# Reading the edits to a nanobody against a lipoyl-binding domain

The target is a bacterial lipoyl-binding domain-containing protein.

Target sequence: MSVKVKSEVVGSVWKCECETGQTVGEGDVLFIIESMKMEIPVEATHAGTVSEVLVKEGESIAEGQLLAVVDPA

Starting nanobody, numbered sequentially rather than by an antibody scheme: QVQLQESGGGLVQPGGSLRLSCAASGFTVSRSFMNWVRQAPGEGREWVSSIVGTSGTTYYADSVKGRFTIARDNVKNTLYLLMDSLKSDDTAVYYCARMRGGLIGDISGVKSWGQGTQVTVSS

Co-folded model of the target and the binder:
Amino acid sequence: MSVKVKSEVVGSVWKCECETGQTVGEGDVLFIIESMKMEIPVEATHAGTVSEVLVKEGESIAEGQLLAVVDPA
Amino acid sequence: QVQLQESGGGLVQPGGSLRLSCAASGFTVSRSFMNWVRQAPGEGREWVSSIVGTSGTTYYADSVKGRFTIARDNVKNTLYLLMDSLKSDDTAVYYCARMRGGLIGDISGVKSWGQGTQVTVSS
């Protein structure tokens, strides 16, 4: 079952900390989002393999936008 | 299981330096949202510094910027706080924490704290 990684806020991708094929642990930082001059890390909720990365650094993002997909281990 | 152990505190004179350590197990420091937080006597907890993700992006509270350096040793899975030019206002118990979610600088979501390590700056 895939886990969808979404932004909780409107903003932009300041740092992309993951790539497709990467193994990640629970709590690993996947993105840092800039919103209203604040930085918001987005972490993996489950260990697994990143199957898709759907955004790039610098990209504007909407609230609820899908950023990545993690296939759980 | 996730475990964090702070150490390296002590008594120093104003202008002195210390290096605090936080040994971690159960997760990878270099891929995490890691924080130093301090609590002075009779005060609430105050965020000090963060280092985030594999890029190692660092953030500092204005009160410590230019004097403190957050660092880590990925081989030892250990977080550090290098403190220079210490002042009496830096006297506090210092804690390390891994944050899960939340804004940089917002520690309201931390659910558990270790014993910390005492730093005392006095003449």

Every structure and every effect on binding described here is computed, not measured.

## Design 1: R98H

Problem: R98H replaces an arginine in the binder's CDR3 with a shorter, mostly neutral histidine. The starting nanobody has no reliable placement on the target, so the arginine's contacts are unknown. Following this edit, how does predicted binding compare with the start?

Solution: It is predicted to be worse. The placement remains uncertain, so no contact explains the decline. The start remains the parent sequence, the best so far and the basis for further edits.

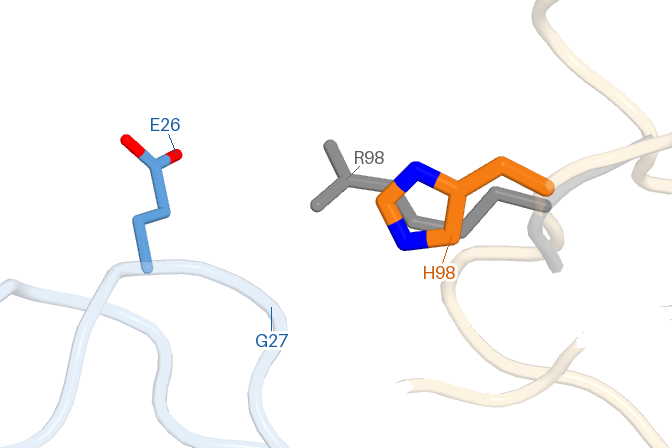
R98H near target E26 and G27, with the old side chain gray, the new one orange and target residues blue. Only one of the repeated predictions is pictured each time, with dashes for its possible hydrogen bonds; only those that persist from model to model count as bonds in the text.

## Design 2: Y59R

Problem: Y59R puts a positive charge in CDR2, replacing a tyrosine whose contacts cannot be assigned. Claim: this design is a better predicted binder than the parent sequence. Agree or disagree?

Solution: Agree, it is predicted to bind better. R59 lies against target W14 and forms a salt bridge with target E39. Arginine probably suits these two strand residues because it can cover an aromatic ring while pairing with an acid. Y59R is carried forward.

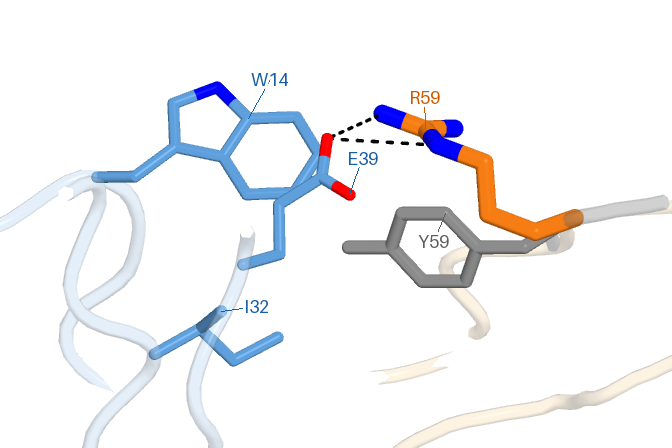
Y59R with target W14, I32 and E39.

## Design 3: R31P, G101N and L103W

Problem: R31P changes CDR1, where the arginine packs and forms a salt bridge with target D28, and its backbone hydrogen-bonds to that of target V29. In CDR3, G101N replaces a glycine whose backbone bonds to target E43, and L103W enlarges a leucine resting on target M38 and I40. Do these edits bring about stronger predicted binding?

Solution: Yes, modelled binding strengthens. The three positions keep their contacts, apart from the salt bridge. Binder R100 gains packing against target E43, while binder T54 loses a hydrogen bond to target E17. No single edit can take the credit from this comparison, and all three enter the parent sequence.

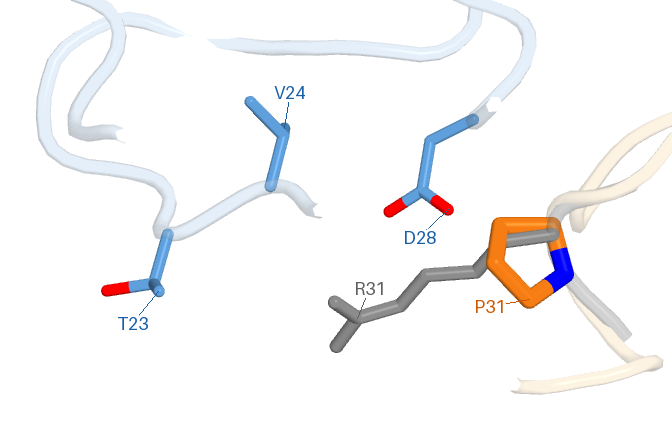
R31P with target T23, V24 and D28.

## Design 4: P31R

Problem: P31R restores the CDR1 arginine where proline rests against target D28 and shares a backbone hydrogen bond with target V29. True or false: this design would outperform the parent sequence in predicted binding.

Solution: False, it is expected to underperform. Yet R31 regains the salt bridge with target D28 and bonds to the backbone of target T23, and binder T54 recovers its bond to target E17. These gains do not explain the result. Proline, which may help by restraining the loop, stays.

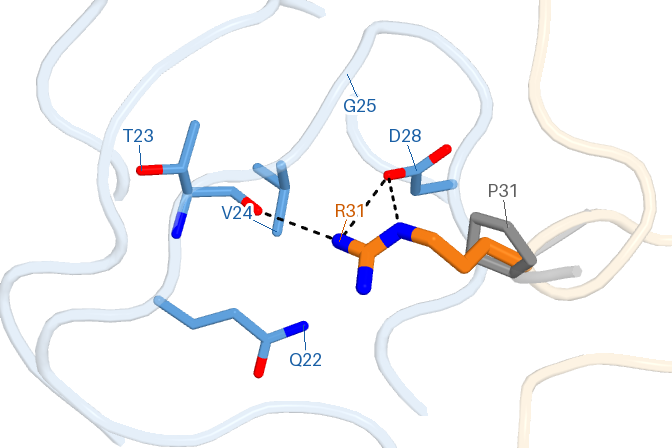
P31R with target Q22, T23, V24, G25 and D28.

## Design 5: W103L

Problem: W103L returns a smaller leucine to CDR3, where tryptophan lies against target M38 and I40. How does predicted binding compare with that of the parent sequence?

Solution: It comes out worse in the prediction. L103 touches the same two residues, and binder R100 even gains a salt bridge with target E43. A rigid ring may fit this hydrophobic patch better than leucine does, although the contacts do not show why. W103 is retained.

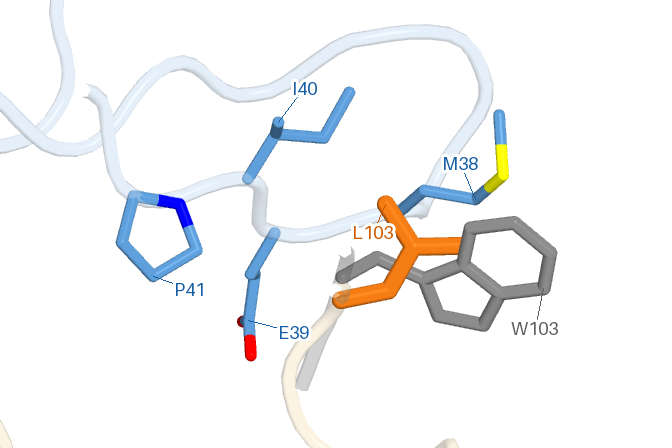
W103L with target M38, E39, I40 and P41.

## Design 6: R59Y

Problem: R59Y puts tyrosine back in CDR2, replacing the arginine that covers target W14 and pairs with target E39. Claim: the design is a better predicted binder than the parent sequence. Agree or disagree?

Solution: Disagree; computed binding is far worse. Y59 only grazes target W14, I32 and E39, and binder R100 no longer packs against target E43. Neutral tyrosine cannot form the salt bridge, which suggests that arginine's combination of charge and reach matters here. R59 stays.

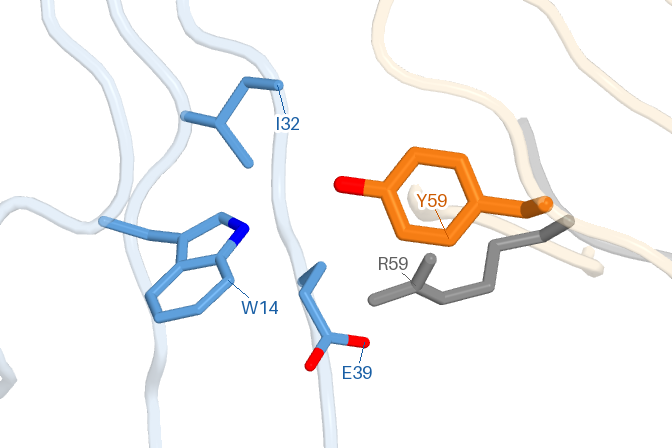
R59Y with target W14, I32 and E39.

## Design 7: S32W

Problem: S32W swaps a small CDR1 serine, in slight contact with target G27 and V29, for the largest side chain. Does this bring about stronger predicted binding than that of the parent sequence?

Solution: No, predicted binding weakens greatly, and the nanobody can no longer be placed with confidence. Light contact need not mean spare room: tryptophan probably crowds this target loop. The parent sequence keeps S32.

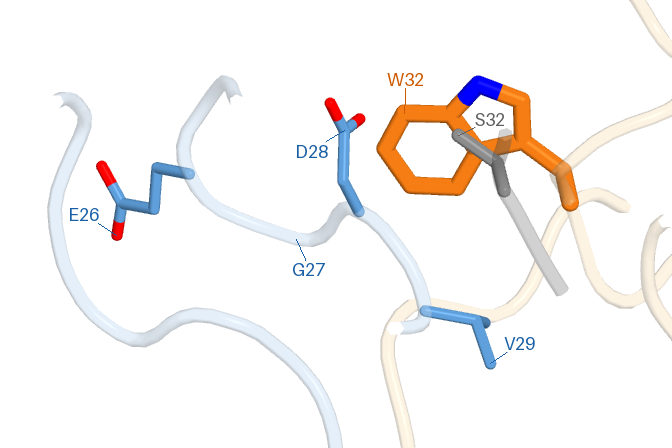
S32W with target E26, G27, D28 and V29.

## Design 8: M99N, N101P and W103M

Problem: M99N, N101P and W103M all alter CDR3. Binder M99 brushes target E43, binder N101 bonds to that glutamate through its backbone, and binder W103 covers target M38 and I40. True or false: the design would outperform the parent sequence in predicted binding.

Solution: False, it is expected to fall far short, with no dependable binding position. Proline lacks a backbone amide hydrogen, so N101P could remove the bond to target E43, but the three effects cannot be separated. None of the edits is kept.

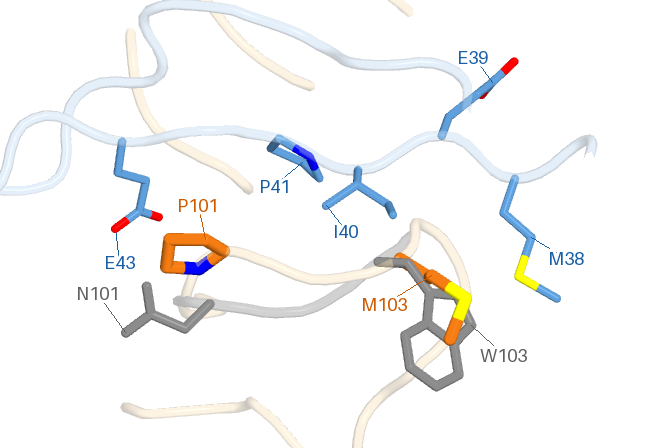
W103M and N101P with target M38, E39, I40, P41 and E43.

## Design 9: F33Y

Problem: F33Y adds a hydroxyl to the CDR1 phenylalanine that sits against target P41. Following this edit, how does predicted binding compare with that of the parent sequence?

Solution: It is predicted to be far worse. The ring still meets target P41, but CDR3 contacts change. Binder N101 loses its backbone bond to target E43, and binder R100 leaves target G27 and forms a salt bridge with target E43. The hydroxyl may have too little room and so disturb the neighbouring loop. F33 stays.

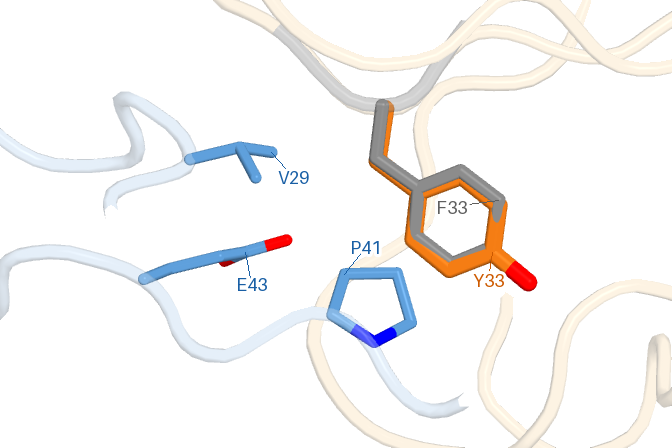
F33Y with target V29, P41 and E43.

## Design 10: N101G

Problem: N101G removes the side chain of a CDR3 asparagine whose backbone bonds to target E43. Claim: this design is a better predicted binder than the parent sequence. Agree or disagree?

Solution: Agree, modelled binding improves. G101 makes the same bond, so the contacts offer no explanation, though glycine may adopt the required backbone shape with less strain. This suggests that design 3 improved despite G101N. The parent sequence now carries G101 again.

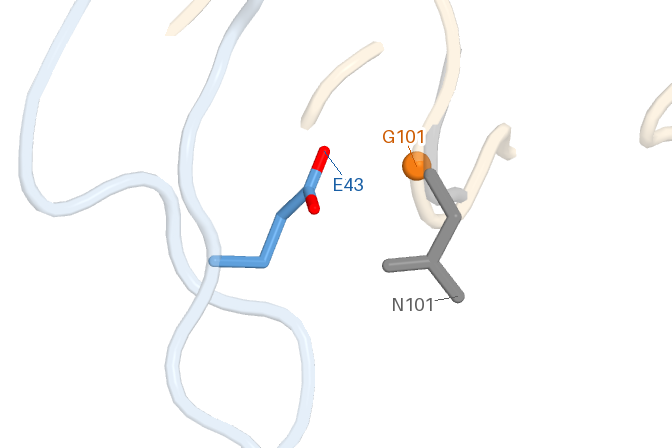
N101G with target E43.

## Design 11: P31R

Problem: P31R is now made with glycine at binder position 101. The CDR1 proline still touches target D28 and bonds backbone to backbone with target V29. Does the edit strengthen predicted binding?

Solution: No; predicted binding about matches that of the parent sequence. R31 keeps both contacts and adds a salt bridge with target D28, again to no net benefit. Set beside design 4, this suggests that proline's advantage depends on the rest of the binder. P31 remains.

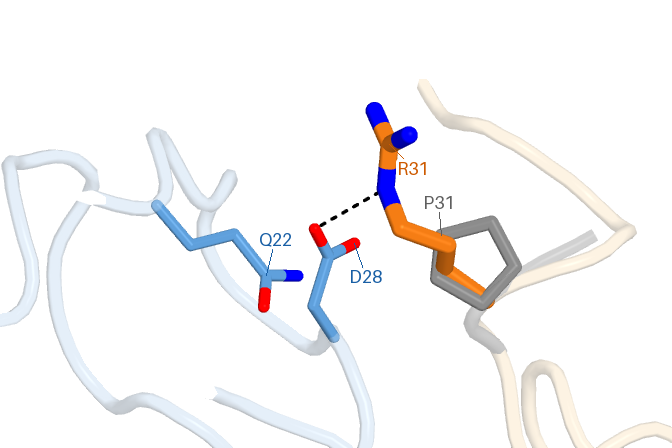
P31R with target Q22 and D28.

## Design 12: S32D, R59Y and R100K

Problem: S32D, R59Y and R100K change one residue in each CDR. The serine skims target G27 and V29, and binder R59 engages target W14 and E39. Binder R100 lies against target E26 and G27, forming a salt bridge with the former. True or false: this design would outperform the parent sequence in predicted binding.

Solution: False, it is computed to do far worse, and its placement becomes uncertain. R59Y was already damaging alone, and an aspartate near target E26 and D28 may be repelled. The share of each edit is unknown, and all are dropped.

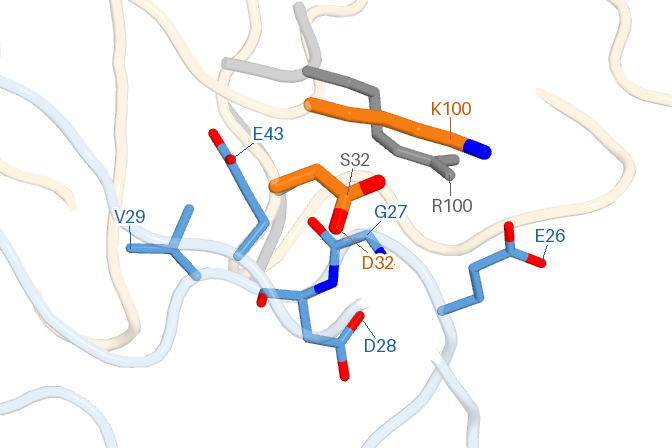
R100K and S32D, laid onto the parent sequence's pose, with target E26, G27, D28, V29 and E43.

## Design 13: V52L

Problem: V52L lengthens a CDR2 valine nestled against target V29, I32 and P41. How does the design compare with the parent sequence in predicted binding?

Solution: It is predicted to bind far worse. L52 still reaches target I32 and P41 but loses target V29, and binder I104 comes away from target P41. Both side chains are hydrophobic, so shape is the likely cause, with leucine upsetting a close fit. V52 is retained.

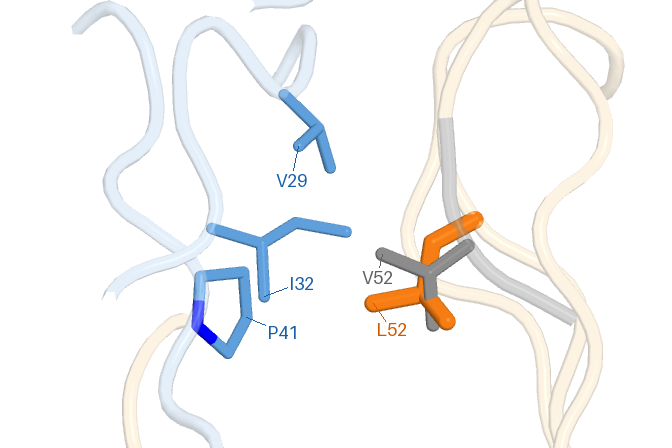
V52L with target V29, I32 and P41.

## Design 14: T57R, R59Y and W103S

Problem: T57R and R59Y move an arginine along CDR2, while W103S shrinks a CDR3 residue. Binder T57 and R59 both touch target W14, and the arginine pairs with target E39. In the current parent sequence, W103 spreads over target V9, S35, M38, E39 and I40. Claim: this design is the better predicted binder. Agree or disagree?

Solution: Disagree; modelled binding is far worse. R57 meets target W14 and takes over the salt bridge with target E39, which binder Y59 also touches and hydrogen-bonds. S103 reaches only target M38. The relocated charge may be a poor substitute, the lost hydrophobic packing may be costly, or both. None of the edits is kept.

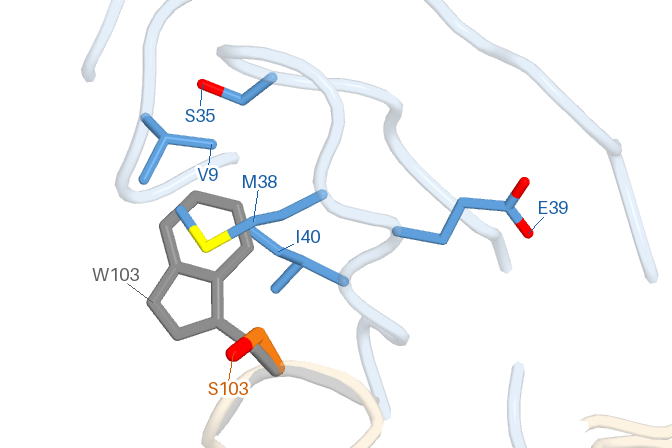
W103S with target V9, S35, M38, E39 and I40.

## Design 15: I104F

Problem: I104F introduces an aromatic ring in CDR3. The isoleucine packs against target E39 and P41 and shares a backbone-to-backbone hydrogen bond with that glutamate. Does the edit bring about stronger predicted binding?

Solution: No, computed binding weakens sharply. F104 still touches target E39 but loses the backbone bond, and both it and binder V52 lose target P41. New polar contacts, from binder T54 to target E17 and binder R100 to target E43, do not compensate. The ring probably pushes the loop off the target strand. I104 stays.

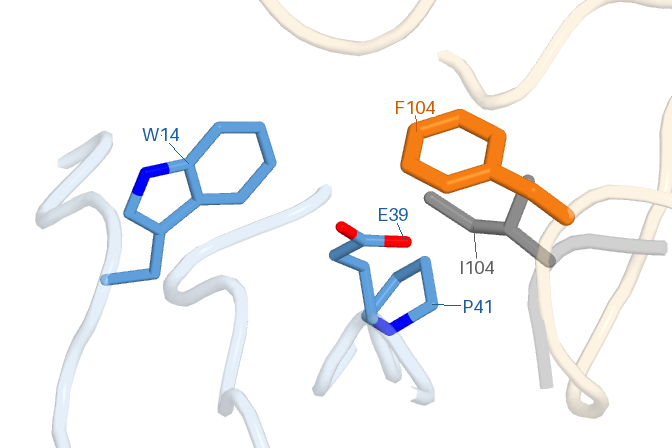
I104F with target W14, E39 and P41.

## Design 16: V52I

Problem: V52I adds one carbon to the CDR2 valine that contacts target V29, I32 and P41. True or false: the design would outperform the parent sequence in predicted binding.

Solution: False, it is expected to underperform, although I52 keeps all three contacts. Isoleucine branches next to the backbone as valine does, which may be why it costs less than leucine, but even its extra bulk seems unwelcome. V52 remains.

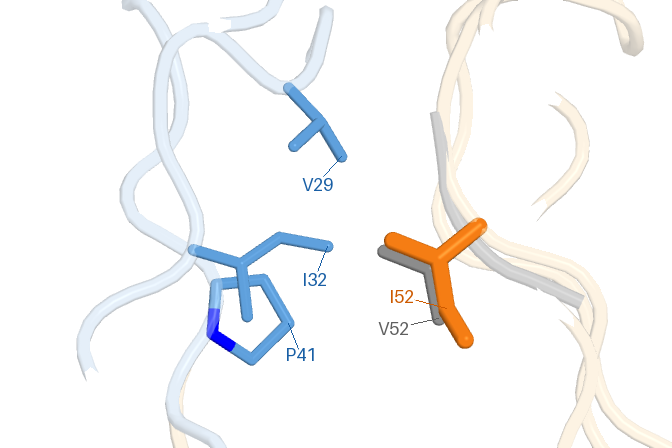
V52I with target V29, I32 and P41.

## Design 17: W103P

Problem: W103P puts a compact proline in place of the CDR3 tryptophan that covers target V9, S35, M38, E39 and I40. How does predicted binding compare with that of the parent sequence?

Solution: It is predicted to be better, even though P103 touches only target M38 and I40. Leucine reached those same residues and trailed tryptophan, so contacts alone do not account for the order. Proline may hold the loop in a suitable shape while still offering a nonpolar ring to the patch. W103P is carried forward.

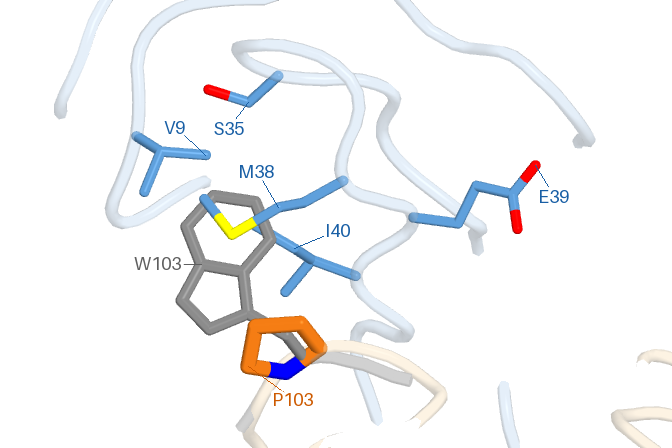
W103P with target V9, S35, M38, E39 and I40.

## Design 18: P31L

Problem: P31L places leucine in CDR1, where proline meets target D28 and has a backbone bond with target V29. Claim: this design is a better predicted binder than the parent sequence. Agree or disagree?

Solution: Disagree; it is modelled to bind worse, with the same contacts. Leucine may give up proline's restraint on the loop without the salt bridge that could sometimes offset that loss for arginine. P31 is retained.

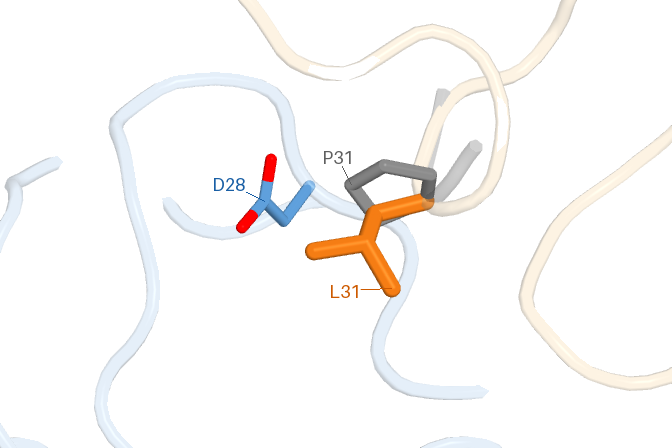
P31L with target D28.

## Design 19: R98Q

Problem: R98Q substitutes a neutral glutamine for the CDR3 arginine that hydrogen-bonds to the backbone of target E26. Does this bring about stronger predicted binding than that of the parent sequence?

Solution: No, predicted binding weakens. Q98 loses the bond and only brushes target E26 and G27, while binder R59 loses its packing against target W14. Glutamine, like histidine earlier, probably lacks the length and charge to engage this acidic loop. R98 stays.

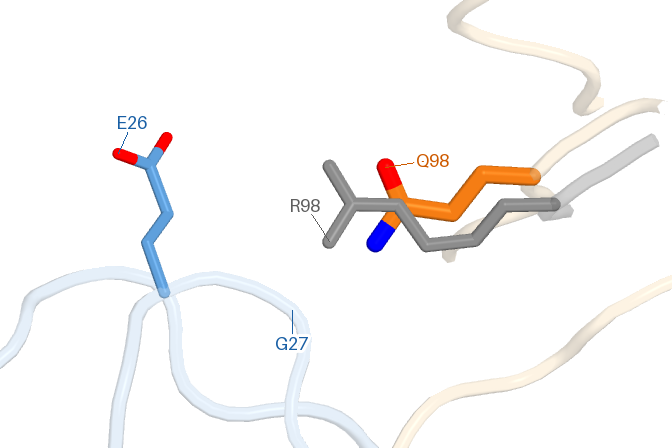
R98Q with target E26 and G27.

## What this target wants from a binder

The best of the series is design 17: QVQLQESGGGLVQPGGSLRLSCAASGFTVSPSFMNWVRQAPGEGREWVSSIVGTSGTTRYADSVKGRFTIARDNVKNTLYLLMDSLKSDDTAVYYCARMRGGPIGDISGVKSWGQGTQVTVSS

It differs from the start by R31P, Y59R and L103P. Its predicted binding is far better, and its interface is modelled with confidence.

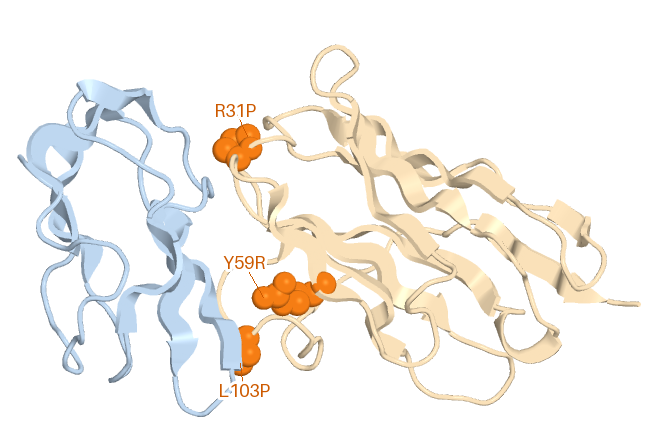
The whole final complex, with the target pale blue, the binder pale orange and the side chains that differ from the start as orange spheres.

The predictions favor a closely fitted nonpolar centre. Binder F33, V52 and I104 gather around target P41, with the valine also reaching target V29 and I32. Every enlargement tried at these three positions lowers predicted binding, even by a single hydroxyl or carbon.

Around that centre, they favor arginines facing acidic sites. Binder R59 joins target W14 and E39, and binder R98 reaches the backbone of target E26. Binder R100 pairs with that same glutamate, binder T54 and S55 hydrogen-bond to target E17, and binder T57 rests on target W14, though no single edit tests these four positions.

Within the loops, backbone shape appears to count for more than added contacts. The predictions favor binder G101 beside target E43 and binder P103 against target M38 and I40. At binder position 31, beside target D28 and V29, proline matches or beats the alternatives tried. The changes to avoid, by these predictions, are extra bulk at binder positions 32, 33, 52 and 104, and neutral replacements for R59 or R98.